Student: What are the two sequences?

Tutor: The target is a DUF3244 domain-containing protein from Prevotella sp. P3-122: MDIYLHFDRTFTELGGVVRTPPAPISVTQSDHVFTFAEYLAGETIEVVSDDTIVYTSIIGEDGTVVVPDDLTGDFTLVLYVGDKMYSAEVEL

The starting binder is a nanobody, numbered sequentially along its chain: QVQLQESGGGLVQAGGSLRLSCAASGSISSFYITTWYRQAPGKQREWVATMFVNGGLNYASSVEGRFTLSRDNAKNTVYLQMNSLKPEDTAVYYCNLHVALREYWGQGTQVTVSS

Modelled complex:
């Protein structure tokens, strides 16, 4: 399943907004496996529930992140790229 | 719940140094982003510097080379070392902490640089 991480904010501007936000980042989800484009290897992801980080990882060299199987339900997936944050709602 | 306490501000002569502290307390994740902003009288609040989750550092061009961010994980404290201070650095400095999807602000600390 393809999901799209939408630009949320930048950390080098007050209020976190930009005039022209970057395009969404496409991610493929299969169960608990998220596959990113390989250029995103080494970037940080977070899985968030009720404003609490329940999992964090670095995107693997092959573009993959495997989220623990015991995390089930609705979460926010957060990706940091440079000074920018992207997010999407996901079901695990 | 996260609470922030800035400290280390004060009066200093131009060319001097100060170290600001932003101490975080409460239920804090080890995965947070810290940003310093400043606001001079009659001006808009401006971005100064950011420490990212991965330890990456960005500085505004007006302070790069003079200001340095560092972190003490044991104390949950981020420091802003301000060297070669100029009168135009006079402002209230605010620390901002981003944890998950939440944003927290400190009360601010006054820095006054006399010529």
């Amino acid at each position: 399943m393809d999901i799209y991480l939408h630009f949320d904010r930048t950390f080098t501007e007050l209020g976190g907004v930009v005039r022209t936000p970057p395009a969404p980042i496409s991610v493929t989800q299969s169960d608990h496996v998220f596959t990113f484009a390989e250029y995103l290897a080494g970037e940080t992801i977070e899985v968030v529930s009720d404003d609490t980080i329940v999992y964090t990882s670095i995107i693997g060299e092959d573009g993959t992140v495997v989220v623990p199987d015991d995390l089930t339900g609705d979460f926010t997936l957060v990706l940091y790229v440079g000074d920018k944050m992207y997010s999407a709602e996901v079901e695990l | 719940q996260v609470q922030l306490q800035e400290s280390g501000g004060g009066l200093v002569q131009a060319g001097g140094s100060l170290r600001l502290s932003c101490a975080a307390s409460g239920s804090i994740s080890s995965f947070y982003i810290t940003t310093w902003y400043r606001q001079a009288p009659g001006k808009q609040r401006e971005w100064v510097a950011t420490m990212f989750v991965n330890g990456g550092l960005n500085y505004a061009s007006s302070v790069e080379g003079r200001f340095t961010l560092s972190r003490d994980n044991a104390k949950n404290t981020v420091y802003l070392q301000m060297n070669s201070l100029k009168p135009e650095d006079t402002a209230v400095y605010y620390c901002n902490l981003h944890v998950a999807l939440r944003e927290y602000w400190g009360q601010g600390t006054q820095v006054t640089v006399s010529s």

Every structure and binding outcome here is computed, not measured.

Student: Where is the site?

Tutor: It spans target strands bearing Arg9, Glu46, Val48, Ile53, Thr76, Tyr80 and Met85, and loops bearing Phe11, Thr12, Asp51 and Asp83.

Student: The starting design is our current lead. Its Ile33 in CDR1 touches target Phe11 and Tyr80, and Arg102 in CDR3 forms a salt bridge with target Asp51. Would Ile33Arg+Arg102Tyr bind better or worse?

Tutor: Worse, by prediction, with no reliable placement on the target. Putting a charge beside aromatic rings or removing the salt bridge could each be responsible.

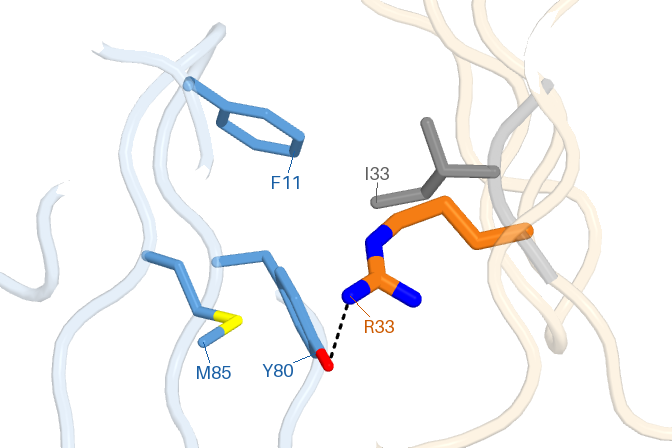
Ile33Arg near target Phe11, Tyr80 and Met85, with the old side chain gray, the new one orange and target residues blue. The close-ups each come from a single predicted structure, whose polar contacts are dashed; some don't hold up in repeat predictions, and the text doesn't count them.

Student: Binder Thr35 in CDR1 just grazes target Phe11. Is Thr35Tyr a worse binder than the current lead?

Tutor: Yes, it is predicted to be worse, and its position is uncertain. There may be no room for a ring there.

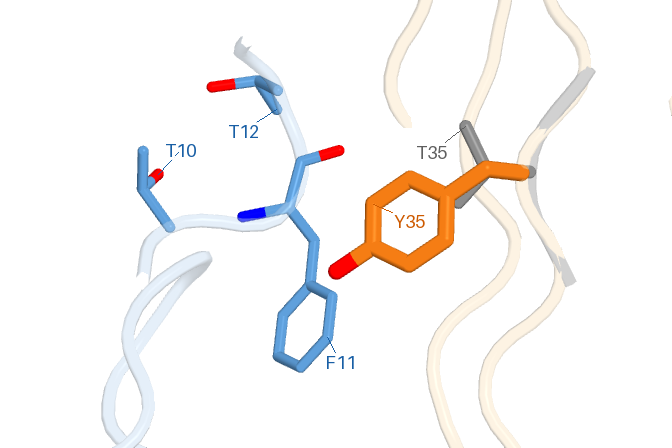
Thr35Tyr laid onto the earlier pose, near target Thr10, Phe11 and Thr12.

Student: Binder Phe52 in CDR2 rests against target Phe11 and Asp83, and Leu101 in CDR3 against target Val48 and Thr76. Does Phe52Leu+Leu101Gly improve recognition?

Tutor: No, predicted recognition worsens, and no dependable arrangement emerges. Glycine removes a hydrophobic side chain and loosens the loop, but either substitution could be the cause.

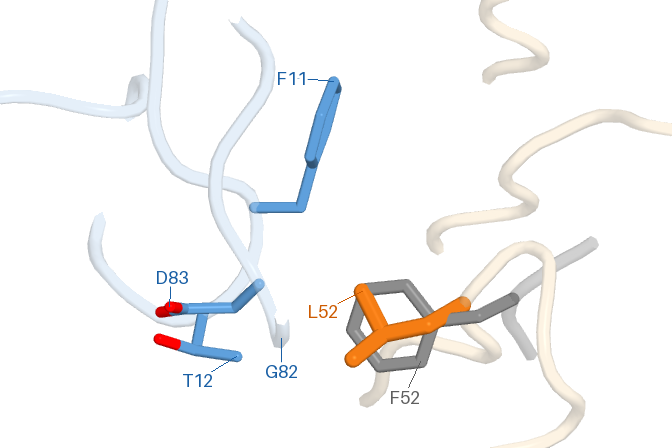
Phe52Leu near target Phe11, Thr12, Gly82 and Asp83.

Student: Would Phe52Leu alone, changing that same neighbor of target Phe11 and Asp83, outcompete the current lead?

Tutor: Yes, plausibly by a wide predicted margin, and it becomes the current lead. Leu52 keeps the Asp83 contact, while binder His98 leaves target Arg9 and hydrogen-bonds to target Tyr80. A smaller side chain may let the surfaces settle together. This also points to Leu101Gly as the previous mutant's problem.

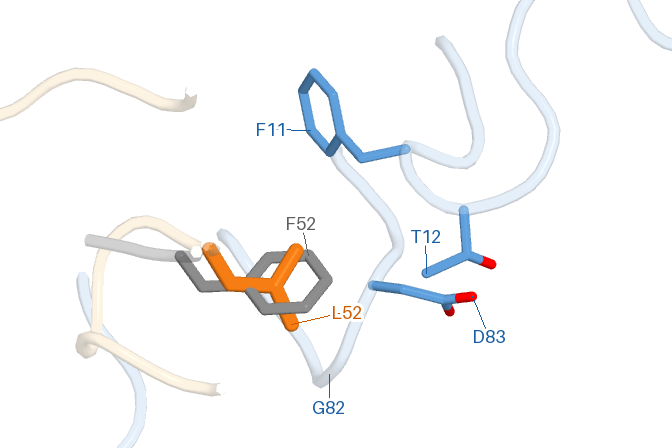
Phe52Leu beside target Phe11, Thr12, Gly82 and Asp83.

Student: In CDR3, Ala100 meets target Val48, Asp51 and Ile53, and Leu101 meets target Val48 and Thr76. Would Ala100Val+Leu101Asn bind better or worse?

Tutor: Far worse, in the prediction, and it cannot be placed with confidence. Valine may crowd the loop tip, or asparagine may be too polar for the patch around Val48.

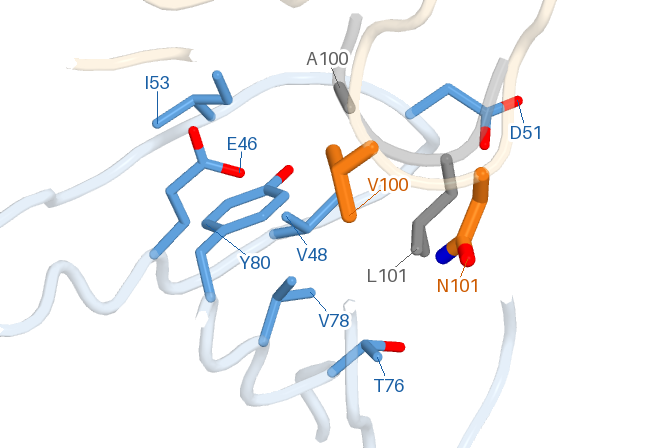
Ala100Val+Leu101Asn laid onto the earlier pose, near target Val48, Asp51, Ile53 and Thr76.

Student: His98 in CDR3 touches target Phe11 and Met85, besides its hydrogen bond to target Tyr80. Is His98Phe worse than the current lead?

Tutor: No, it is predicted to be far better, and we carry it forward. Phe98 lies against target Arg9, Phe11 and Met85. The hydrogen bond goes, as does a salt bridge from binder Glu103 to Arg9. A nonpolar ring probably suits this largely greasy spot enough to outweigh both.

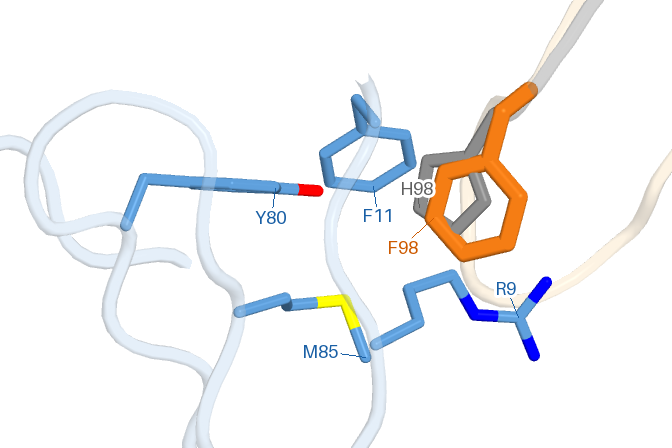
His98Phe among target Arg9, Phe11, Tyr80 and Met85.

Student: Phe31 in CDR1 touches target Thr56, and binder Phe98 has those three neighbors. Does Phe31Ser+Phe98Ile improve recognition?

Tutor: No, predicted recognition worsens sharply. Ser31 hydrogen-bonds to target Glu46 and the Glu103 bridge returns, but Ile98 misses target Met85, and binder Thr50 stops packing against target Phe11. Isoleucine may fill the space less well than a ring, though this pair cannot establish that.

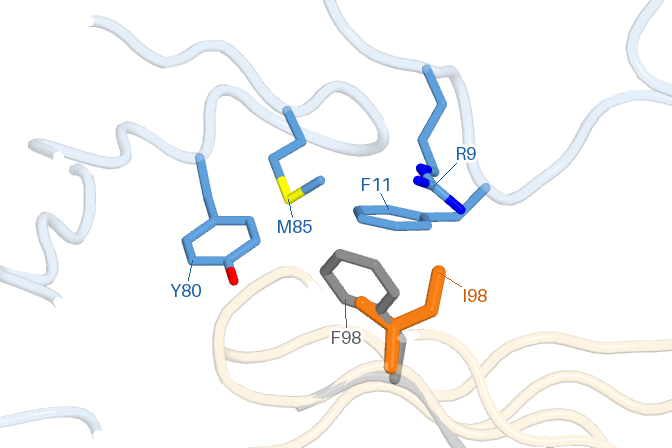
Phe98Ile near target Arg9, Phe11, Tyr80 and Met85.

Student: Would Phe98Ala, replacing just that ring against target Arg9, Phe11 and Met85, outcompete the current lead?

Tutor: No, it is predicted to lose heavily. Ala98 only brushes Phe11. Binder Ala100 trades target Asp51 and Thr52 for Val48, which binder Leu101 loses, although the Glu103 bridge returns. The ring seems both to fill space and to position CDR3.

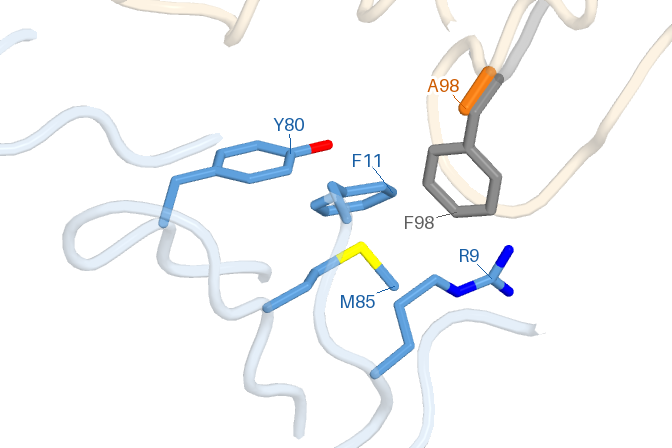
Phe98Ala near target Arg9, Phe11, Tyr80 and Met85.

Student: In the current lead, Ala100 sits against target Asp51, Thr52 and Ile53. Would Ala100Ser bind better or worse?

Tutor: The prediction is worse. Ser100 retains only Asp51, and binder Val53 loses target Thr44. A hydroxyl probably fits this close-packed spot less well than a plain methyl group.

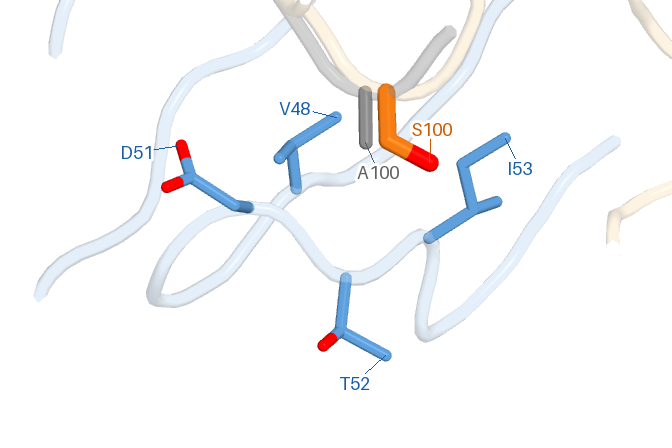
Ala100Ser near target Val48, Asp51, Thr52 and Ile53.

Student: Ser29 in CDR1 skims target Ile53, and binder Leu52 touches target Asp83. Is Ser29Pro+Leu52Phe a worse binder?

Tutor: Yes, much worse by prediction. Pro29 still skims Ile53. Phe52 reaches target Phe11 as well as Asp83, and the Glu103 bridge returns, but binder Thr50 loses its packing with Phe11. That fits the earlier preference for leucine, although proline may contribute.

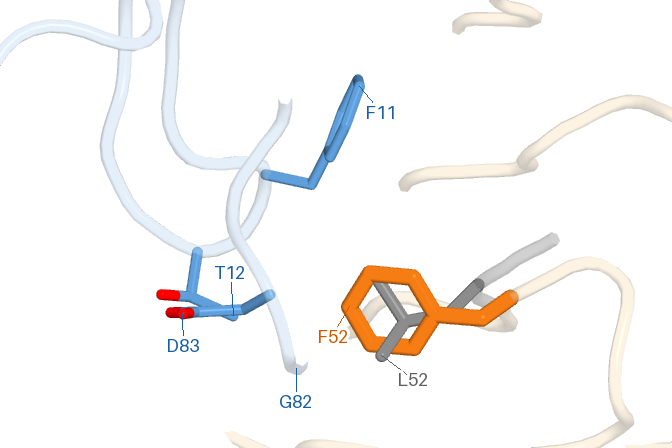
Leu52Phe near target Phe11, Thr12, Gly82 and Asp83.

Student: Binder Leu52 meets target Asp83, and binder Arg102 pairs with target Asp51. Does Leu52Ala+Arg102Tyr improve recognition?

Tutor: No, predicted recognition falls steeply. Ala52 makes only a glancing contact with target Gly82, and Tyr102 touches Asp51 without a salt bridge. Lost packing and lost charge pairing could both matter.

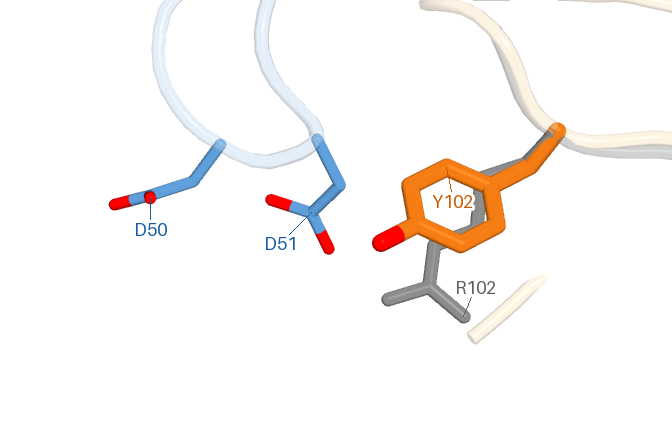
Arg102Tyr near target Asp50 and Asp51.

Student: Asn58 in CDR2 touches target Thr12, and binder Ala100 touches target Asp51, Thr52 and Ile53. Would Asn58His+Ala100Leu outcompete the current lead?

Tutor: No, it is expected to lose by a long way. Both positions keep their partners, the Glu103 bridge returns, and binder Val53 loses target Thr44. Those contacts hardly explain so large a drop, though leucine might be too bulky.

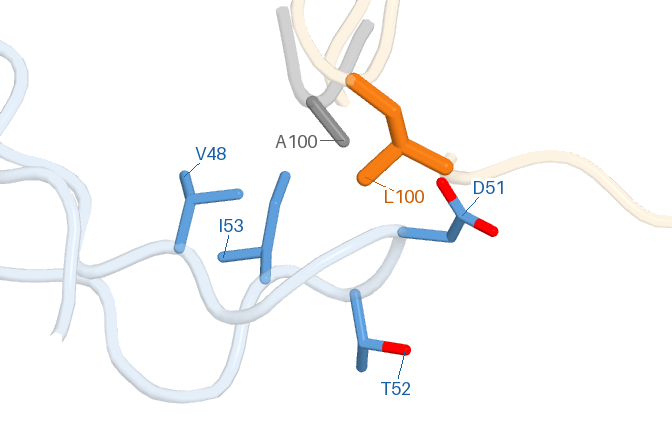
Ala100Leu near target Val48, Asp51, Thr52 and Ile53.

Student: Binder Phe31 touches target Thr56, and binder Ile33 touches target Phe11 and Tyr80. Would Phe31Ser+Ile33Val bind better or worse?

Tutor: Better, by prediction, so this becomes the current lead. Ser31 hydrogen-bonds to target Glu46, while Val33 keeps Phe11 and gives up Tyr80. The new bond or the reduced bulk may help, but neither substitution is isolated. Since Ser31 is tolerated here, Phe98Ile looks the likelier cause of the Phe31Ser+Phe98Ile loss.

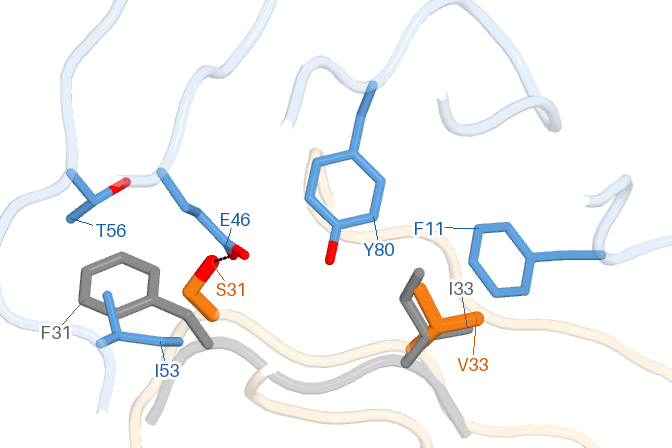
Phe31Ser+Ile33Val near target Phe11, Glu46, Ile53, Thr56 and Tyr80.

Student: In this lead, Phe98 contacts target Arg9, Phe11 and Met85, and Glu103 in CDR3 bridges to Arg9. Is Phe98Asp+Glu103Gln worse?

Tutor: Yes, far worse in the prediction, with no trustworthy placement. Aspartate might pair with Arg9, but it would bring a charge against Phe11 and Met85, while glutamine cannot form the existing salt bridge.

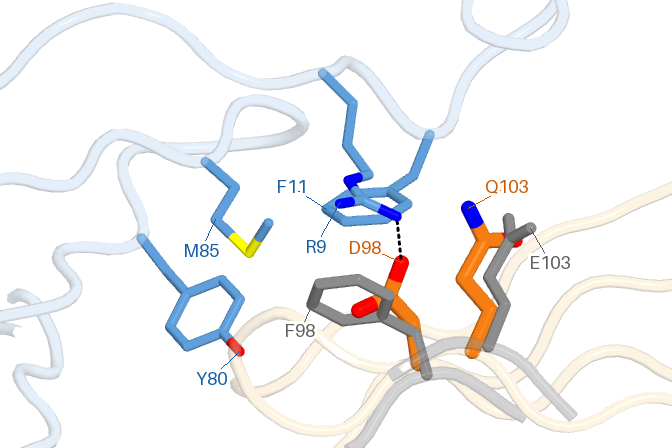
Phe98Asp+Glu103Gln near target Arg9, Phe11, Tyr80 and Met85.

Student: Binder Ser29 grazes target Ile53, and binder Leu52 now touches both target Phe11 and Asp83. Does Ser29Ile+Leu52Ile improve recognition?

Tutor: No, predicted recognition worsens. Ile29 finds no consistent partner, Ile52 exchanges Phe11 for target Gly82, and framework Trp47 loses target Glu13. Branching closer to the backbone may make isoleucine a poorer fit at 52, though Ile29 could share the blame.

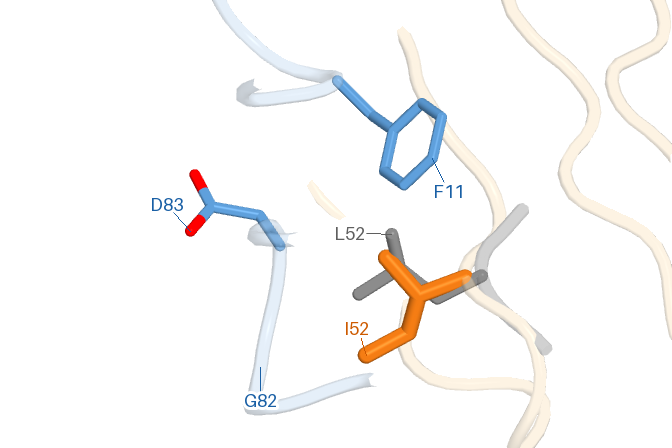
Leu52Ile near target Phe11, Gly82 and Asp83.

Student: Binder Ser29 has that light contact with target Ile53, and binder Val33 rests on target Phe11. Would Ser29Pro+Val33Asn outcompete the current lead?

Tutor: No, it is predicted to lose badly. The nanobody shifts, with Pro29 brushing target Asp51 and Asn33 hydrogen-bonding to target Glu46 and Tyr80. Binder Tyr37 gains a hydrogen bond to the backbone of target Phe11, but binder Thr50 loses its own, and binder Ser31 loses Glu46. The new bonds apparently do not repay the disturbance, and either substitution could drive it.

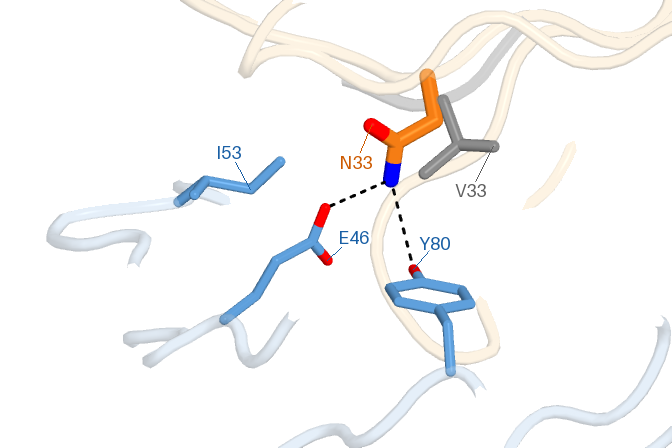
Val33Asn near target Glu46, Ile53 and Tyr80, with the old binder laid onto the new pose.

Student: Which design is best overall?

Tutor: The one carrying Phe31Ser+Ile33Val+Phe52Leu+His98Phe, which is confidently modelled and predicted to bind far better than the start: QVQLQESGGGLVQAGGSLRLSCAASGSISSSYVTTWYRQAPGKQREWVATMLVNGGLNYASSVEGRFTLSRDNAKNTVYLQMNSLKPEDTAVYYCNLFVALREYWGQGTQVTVSS

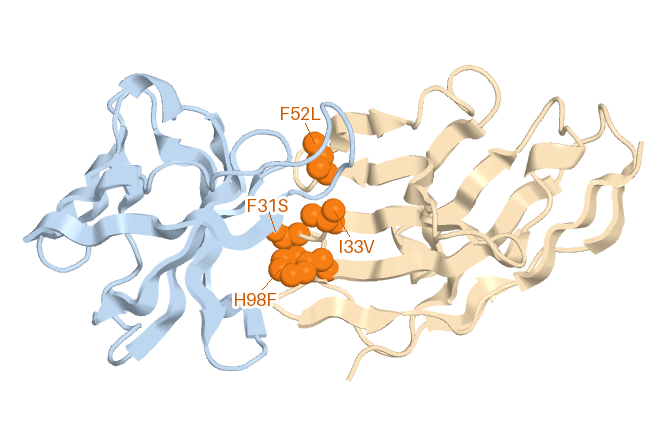
The final complex, with the target pale blue, the binder pale orange and side chains that differ from the start as orange spheres.

Student: What does this target want from a binder?

Tutor: The predictions favor nonpolar packing around target Phe11. The clearest preferences are phenylalanine at binder position 98, also reaching target Arg9 and Met85, and leucine at 52, also reaching target Asp83. Binder Val33 and Thr50 complete that cluster, with Trp47 and Asn58 against neighboring target Thr12.

In CDR3, they favor a small, nonpolar Ala100 and a hydrophobic Leu101 over target Val48, Thr76, Val78 and Met85. Polar pairs add to this: binder Ser31 with target Glu46, binder Arg102 with target Asp51, and binder Glu103 with target Arg9. None is tested by a single substitution, and the last also appears in several losing mutants.

The predictions disfavor shrinking position 98, a ring at 35 or 52, and a hydroxyl at 100. Less certainly, because the substitutions come in pairs, they disfavor polar or charged residues at 33 and 101, a charge at 98, glycine at 101, extra bulk at 100 and proline at 29.